Biochemist: The target is UreE, a urease accessory protein, and the binder is a 67-residue minibinder.

Target sequence: MFRVISRSDHHHGEIDDAIVLPYEMRQRGRFRVSSKTGLDVGVFLPRGDVLKNGDCLFTECGKVFRVEAQEEEVVTAEAKDWLTFAKACYHMGNRHVPMEIGERWLRFQPDHVLQEMVELFGLECQQHQAMFNPESGAYHGGGHSHGHSHDEHHHSHGEHSH

Starting binder: NKEIKRALEILFEILVILQDMHDEAKRRGDEKLAKFLRNIMFIIDDIMDILEELKKALEEEEEKKSQ

This is the structural model for those sequences.
């Protein structure tokens, strides 16, 4: 089993293989998976930022795996105007549910309660296959990626604008 | 620390078992069980983070004693 022990969003060297992961697995710091070519990979990362499409994972032995976001079942809800969209974003944000946000559309994992709710707000839903890249929480330490969650100066909750 | 390393190995094996159970639940459409298993796996991840922090703290105390 290849043991992944670090990650980076920058890598200029060779990529040996890839791991294809849905959003639910990309949220986890520790898991076991087969690579695209069938290598046995154990990931041993601290629970932190969601693994993103294109992230590089480094093993103890020097192999490098690229993360590929899997296409998965999602619901995209479109609003007819910006006020409708803004109201939906506000109410859905209060539910603490992962949401991908685009230009007058919301995307979420299939859930009948969420679909009914956004339809009550006047959005139209379509279920389809796509990558799912929900918004990072606003409490994520100021928009810098890796390493900041362990810094005492960066881990102040709620001090995003200062 | 040998005991913390062993605990982390055991917890990882438990995560692999839970992942297999989760994947089976998803295949048969049991979304309630799948969600429950995901929540357990997240809790175990958090426990393992805390154990890694404890391991670091003990290693730092050992370094202080040797100085």
């Amino acid at each position: 089993m290849f043991r992944v022990i670090s990650r980076s969003d920058h890598h200029h060297g060779e990529i040996d293989d890839a791991i294809v992961l849905p959003y639910e697995m990309r949220q986890r710091g520790r898991f076991r998976v087969s690579s695209k070519t069938g290598l046995d990979v154990g990931v041993f990362l601290p629970r932190g930022d969601v693994l993103k499409n294109g992230d590089c994972l480094f093993t103890e032995c020097g192999k490098v795996f690229r993360v590929e976001a899997q296409e998965e079942e999602v619901v995209t809800a479109e609003a007819k105007d910006w006020l409708t969209f803004a109201k939906a974003c506000y109410h859905m944000g209060n539910r603490h549910v992962p949401m991908e946000i685009g230009e007058r559309w919301l995307r979420f994992q299939p859930d009948h309660v969420l679909q009914e709710m956004v339809e009550l707000f006047g959005l139209e839903c379509q279920q389809h296959q796509a990558m799912f890249n929900p918004e990072s929480g606003a409490y994520h330490g100021g928009g810098h990626s890796h390493g900041h969650s362990h810094d005492e100066h960066h881990h102040s909750h709620g001090e995003h604008s200062h | 620390n040998k005991e913390i390393k062993r605990a982390l190995e055991i917890l990882f094996e438990i995560l692999v078992i839970l992942q297999d159970m989760h994947d089976e639940a998803k295949r048969r459409g049991d979304e309630k069980l799948a969600k429950f298993l995901r929540n357990i796996m997240f809790i175990i991840d958090d426990i393992m983070d805390i154990l890694e922090e404890l391991k670091k703290a003990l290693e730092e105390e050992e370094e202080k004693k040797s100085q």

Where is the site?

Structural biologist: Two binder helices cover an arginine-rich patch of the target, running from Glu24 to Arg32 and taking in Met1, Phe44 and Arg47. All structures and outcomes here are computed, with effects judged by a prediction model's score for the interface.

Biochemist: The first step puts tryptophan in place of the binder's Phe12 and aspartate in place of Leu15.

Structural biologist: Phe12 rests against the target's Met1, Arg30, Phe31 and Phe44, while Leu15 grazes Arg30. The variant is inferior by the score. Asp15 pairs with Arg28, but Trp12 leaves Arg30 and Phe31, perhaps fitting less well.

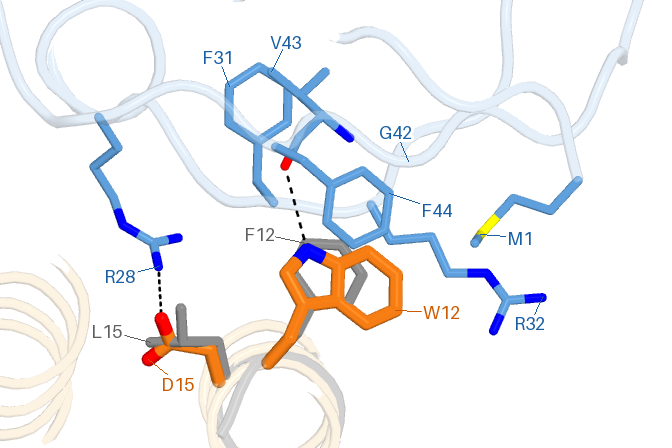
Tryptophan at 12 and aspartate at 15 near Arg28, Phe31 and Phe44, with old side chains gray, new ones orange and target residues blue. The close-ups each come from a single predicted structure, whose polar contacts are dashed; a bond that most other predictions lack is treated as absent in the text.

Biochemist: What about arginine in place of Gln19, with alanine in place of Phe42?

Structural biologist: Gln19 hydrogen-bonds to the target's Arg28 and Arg32 backbone; Phe42 lies against Gln27, Arg28 and Arg47. This is predicted to impair binding. Arg19 brings positive charge beside Arg28, and alanine gives up most of the ring's packing. Either could be responsible.

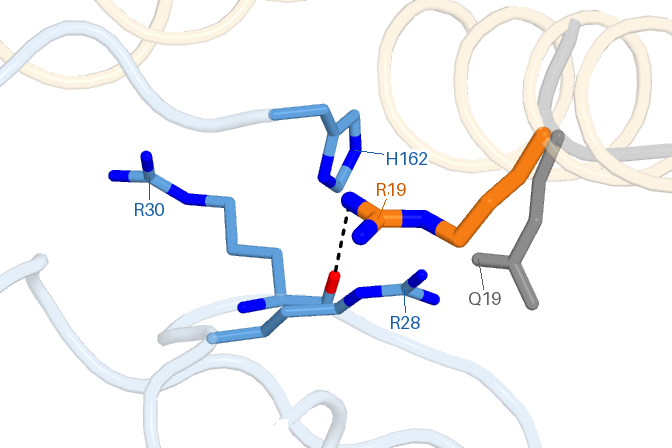
Arginine at 19, with the target's Arg28 and Arg30.

Biochemist: Methionine in place of Phe12, and glutamate in place of Asp45?

Structural biologist: Phe12 has its usual neighbours, and Asp45 holds the target's Gly29 backbone, Arg30 and Arg47. The score rates this inferior. Met12 keeps only Phe31 and Phe44, and the longer acid moves its salt bridge from Arg30 to Arg28, so both length and shape may matter.

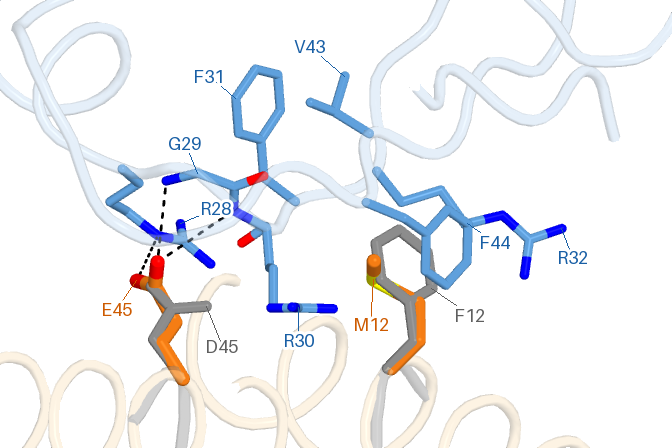
Methionine at 12 and glutamate at 45, with Arg28, Arg30, Phe31 and Phe44.

Biochemist: Isoleucine in place of Phe42, and tyrosine in place of Glu53?

Structural biologist: Phe42 covers Gln27, Arg28 and Arg47; Glu53 has no steady partner. Binding is predicted to be impaired. Tyr53 finds no partner either, and Ile42 only brushes Arg47. A flat ring probably suits these long target side chains better.

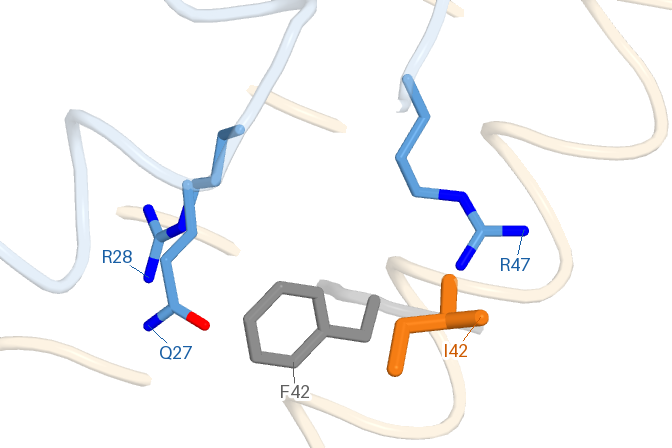
Isoleucine at 42, with Gln27, Arg28 and Arg47.

Biochemist: Asparagine in place of His22, and leucine in place of Met41?

Structural biologist: His22 skims the target's Glu24, and Met41 leans on Arg28. The pair is superior by the score and becomes the parent. Neither new residue makes steady contact, but the binder shifts, bringing Leu15 onto Arg30 and Gln19 to Phe31 and the Arg30 backbone. That reseating may explain the gain.

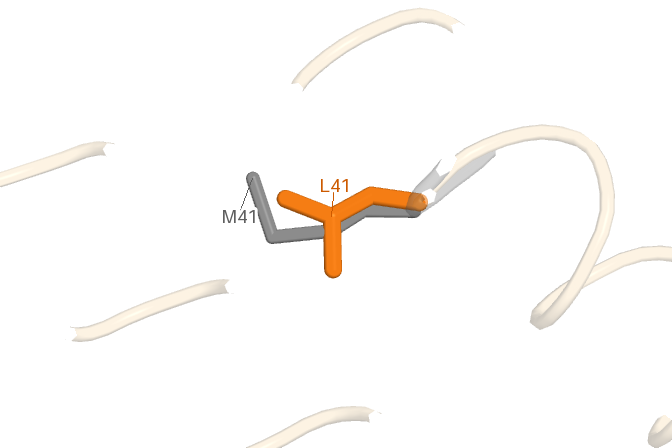
Leucine at 41, with no target residue close enough to draw.

Biochemist: Tyrosine in place of Val16?

Structural biologist: Val16 sits against the target's Arg32. The change is predicted to impair binding greatly. Tyrosine still touches Arg32, but the binder moves and its Asp23 loses a salt bridge to Arg28. The ring may be too bulky here.

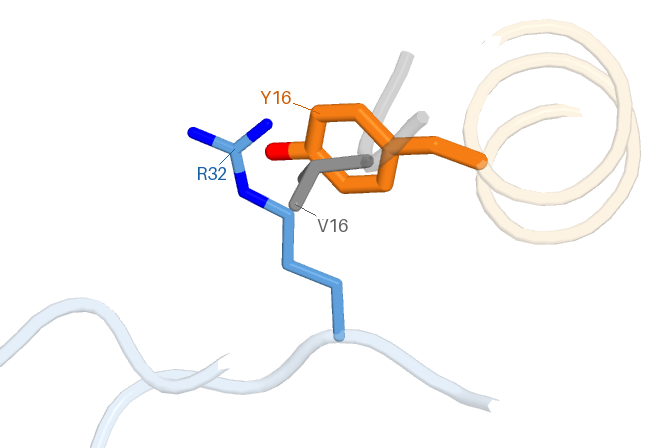
Tyrosine at 16, with Arg32.

Biochemist: And tryptophan in place of Phe12 with aspartate in place of Leu15, on this parent?

Structural biologist: Here Phe12 also reaches Arg32, and Leu15 rests on Arg30. The result is far inferior by the score. Trp12 keeps the old neighbours and adds Gly42, while Asp15 pairs with Arg28 and Asp23 loses that partner. Burying an acid between the proteins might cost more than its salt bridge returns, though tryptophan could contribute too.

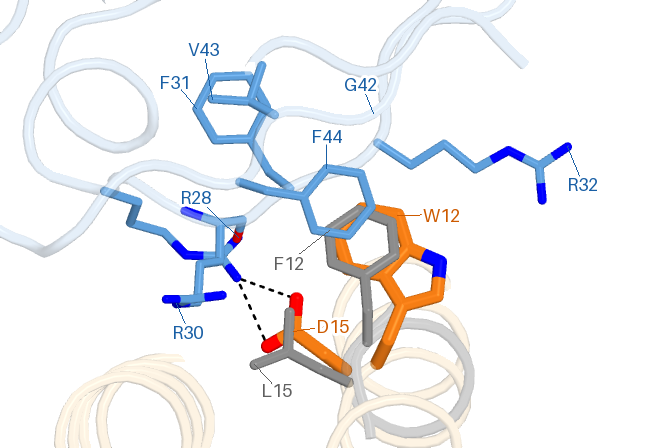
Tryptophan at 12 and aspartate at 15, with Arg28, Arg30, Phe31 and Phe44.

Biochemist: Glutamine in place of Met48?

Structural biologist: Met48 lies along the target's Arg30. This is predicted to impair binding. Glutamine keeps that contact in a shifted pose, so the arginine's carbon stem may prefer a nonpolar neighbour.

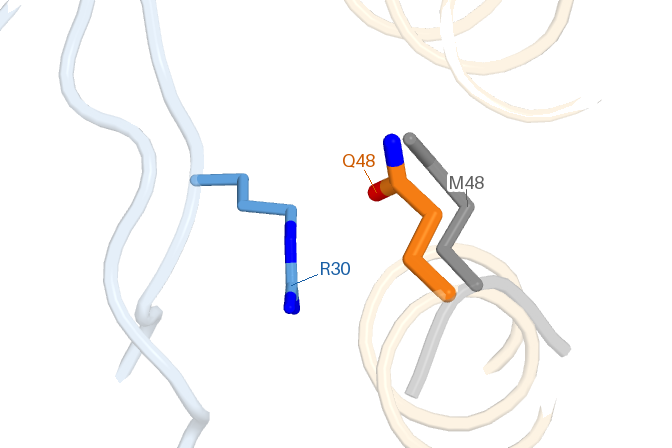
Glutamine at 48, with Arg30.

Biochemist: Histidine in place of Lys26?

Structural biologist: Lys26 forms a salt bridge with the target's Glu24 but sits near the positive Arg28. The score is essentially unchanged, so the parent stays. Histidine engages neither, and the lost attraction and repulsion may cancel.

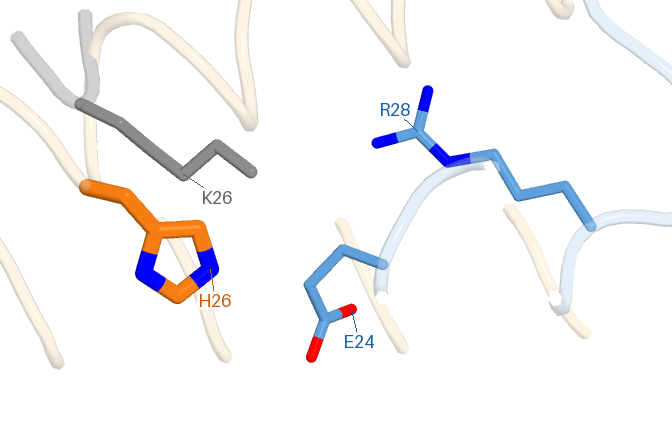
Histidine at 26, with Glu24 and Arg28.

Biochemist: Valine in place of Leu15?

Structural biologist: Leu15 presses on Arg30. Valine is predicted to improve binding, and this design becomes the parent. Val15 only lightly touches Arg28, Arg30 and Phe31. Gln19 regains its original hydrogen bonds, and Asn22 bonds to Glu24. The smaller side chain may let the helix settle, but those bonds also appeared with Tyr16 and Gln48, so they cannot be the whole explanation.

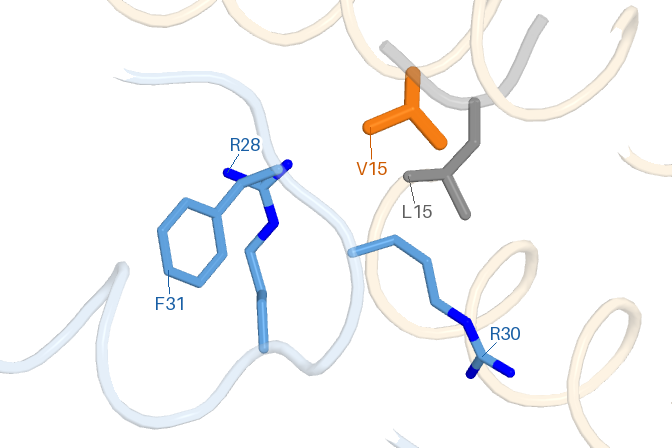
Valine at 15, with Arg28, Arg30 and Phe31.

Biochemist: Serine in place of Leu33?

Structural biologist: Leu33 has no steady target contact. Predicted binding stays about level. The pose shifts, but serine also remains off the interface.

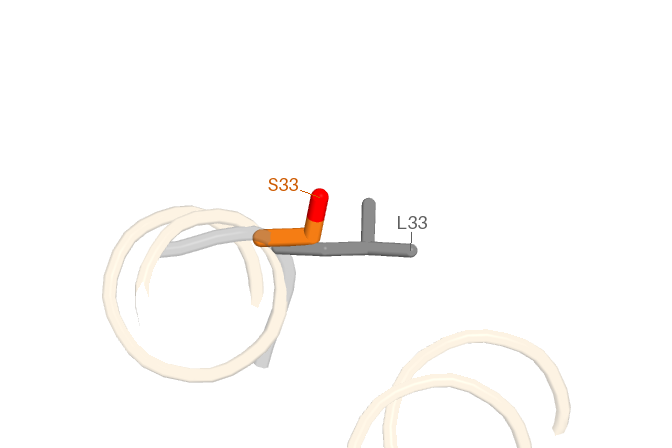
Serine at 33, with no target residue in range.

Biochemist: Tyrosine in place of Phe12, and asparagine in place of Leu41?

Structural biologist: Phe12 sits among Met1, Arg30, Phe31 and Phe44, and Leu41 now rests on Arg28. By the score, the variant is inferior. Tyr12 hydrogen-bonds to the backbone of the target's Phe31 and Val43 but loses packing on Met1 and Phe31; Asn41 still meets Arg28. Both add polarity where nonpolar packing may serve better.

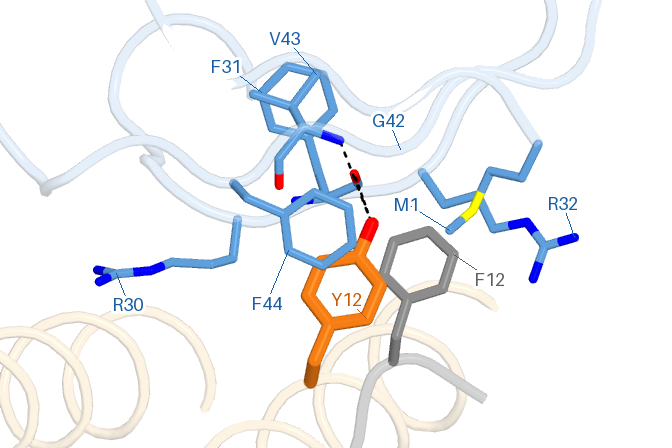
Tyrosine at 12, with Met1, Phe31, Val43 and Phe44.

Biochemist: Alanine in place of Glu60, and glycine in place of Lys64?

Structural biologist: Neither original residue engages the target. The score hardly moves, and the replacements make no contacts either.

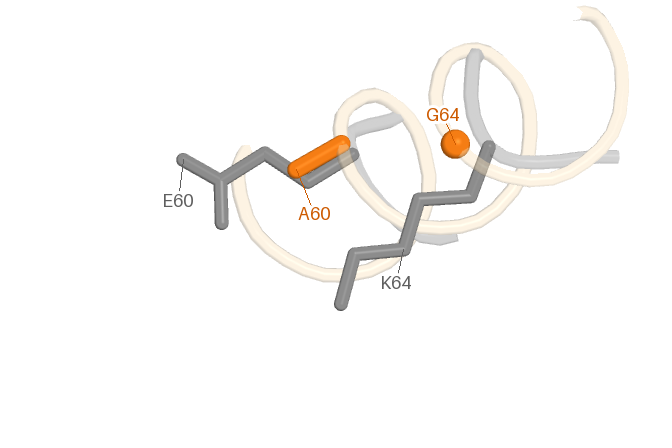
Alanine at 60 and glycine at 64, with no target residue nearby.

Biochemist: Asparagine in place of Asp46, and leucine in place of Asp49?

Structural biologist: Asp46 pairs with the target's Arg47. Asp49 pairs with Arg30, touches Pro46 and bonds to the Arg47 backbone. These changes are predicted to impair binding severely. Asn46 keeps a hydrogen bond to Arg47, while Leu49 scarcely reaches Arg30. Losing these negative charges against so positive a surface is the likely cause.

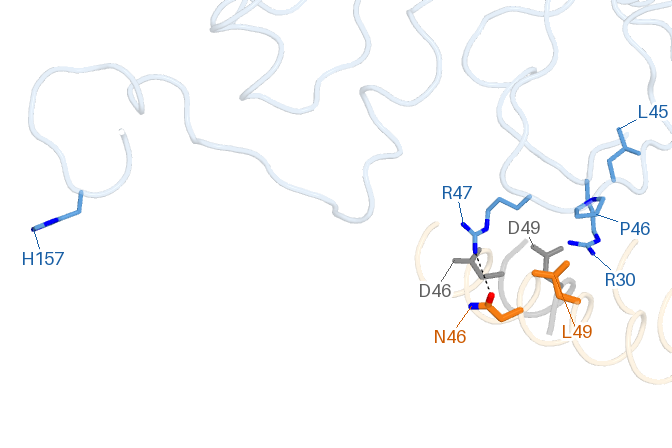
Asparagine at 46 and leucine at 49, with Arg30, Pro46 and Arg47.

Biochemist: Asparagine in place of Lys35, and arginine in place of Ile50?

Structural biologist: Neither has a steady target partner. The variant scores about the same, and the new residues also go unpartnered.

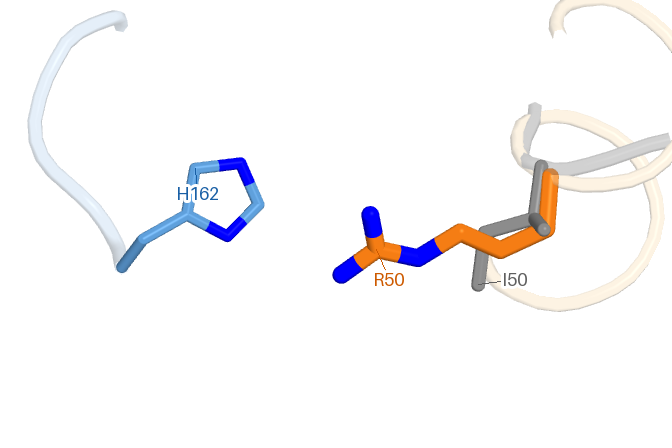
Arginine at 50, with the target's His162.

Biochemist: Glutamate in place of Lys5, and isoleucine in place of Ala7?

Structural biologist: Both lie off the interface. Predicted binding is comparable, probably because the replacements do too.

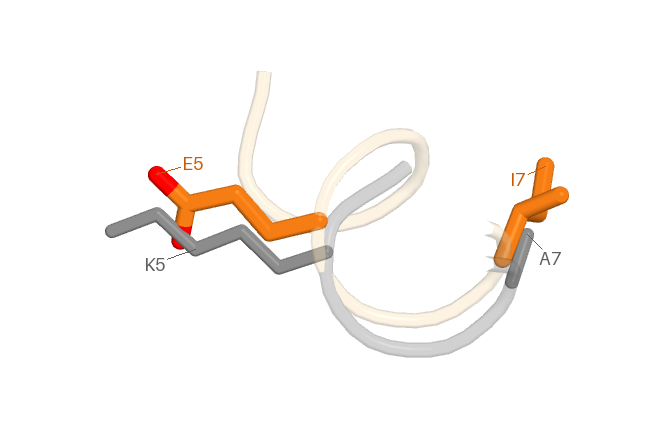
Glutamate at 5 and isoleucine at 7, with no target residue in range.

Biochemist: Asparagine in place of Lys35, this time with leucine in place of Ile44?

Structural biologist: Neither holds the target. The score is little changed. The new residues make no steady contact, although Asp45 loses its salt bridge to Arg30, so that particular bridge may be dispensable.

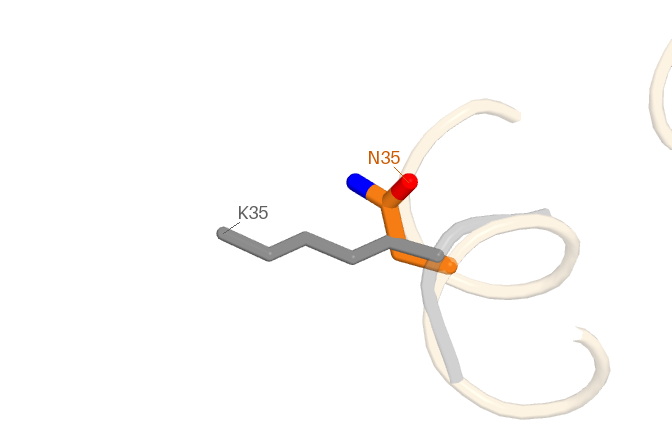
Asparagine at 35, with no target residue nearby.

Biochemist: Valine in place of Ile4, and lysine in place of Arg38?

Structural biologist: Ile4 is clear of the target, and Arg38 lies against Glu24. The prediction is much the same. Val4 stays clear, and lysine preserves both the charge and the packing.

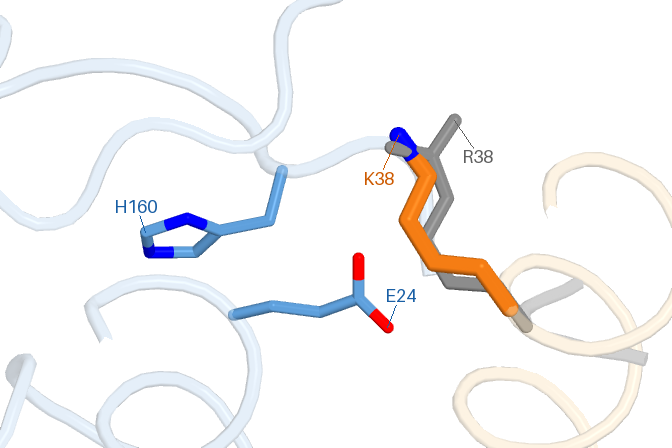
Lysine at 38, with the target's Glu24 and His160.

Biochemist: Proline in place of Gln19, and asparagine in place of Asp49?

Structural biologist: Gln19 bonds to Arg28 and the Arg32 backbone, while Asp49 holds Arg30, Pro46 and Arg47. This is far inferior by the score, and no reliable pose emerges from which to read contacts. Proline could disrupt the helix, and asparagine removes a charge.

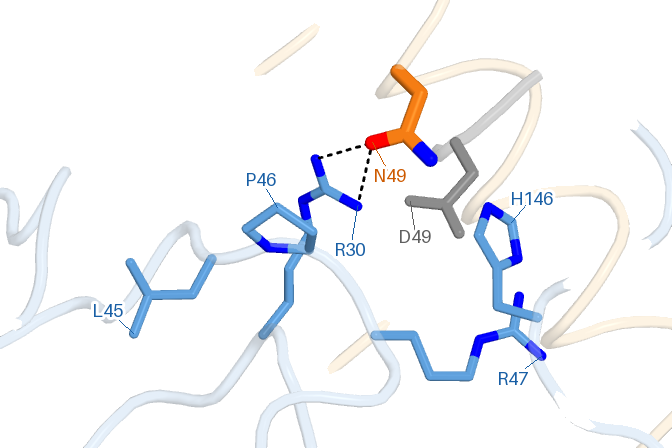
Asparagine at 49, with Arg30, Pro46 and Arg47.

Biochemist: Which design is best overall?

Structural biologist: The one with valine in place of Leu15, asparagine in place of His22 and leucine in place of Met41. It is far superior to the start by the score, with a confidently predicted interface.

Final binder: NKEIKRALEILFEIVVILQDMNDEAKRRGDEKLAKFLRNILFIIDDIMDILEELKKALEEEEEKKSQ

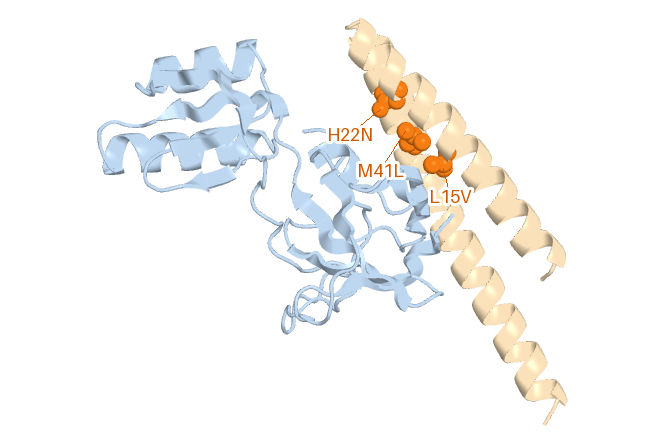
The final complex, with the target pale blue, the binder pale orange and side chains that differ from the start as orange spheres.

Biochemist: So what does this target want?

Structural biologist: The predictions favor aspartates at binder positions 45, 46 and 49, facing the target's Arg30 and Arg47, and glutamine at 19 for Arg28 and the Arg32 backbone. Around these, they favor phenylalanines at 12 and 42, compact valines at 15 and 16, methionine at 48, and asparagine at 22 together with leucine at 41. Positions away from the interface appear tolerant.

They argue against a bulky ring at 16 and a polar residue at 48. On weaker evidence, since these changes came in pairs, they also discourage replacing either phenylalanine, neutralizing Asp46 and Asp49, lengthening Asp45, an acid at 15, and arginine or proline at 19.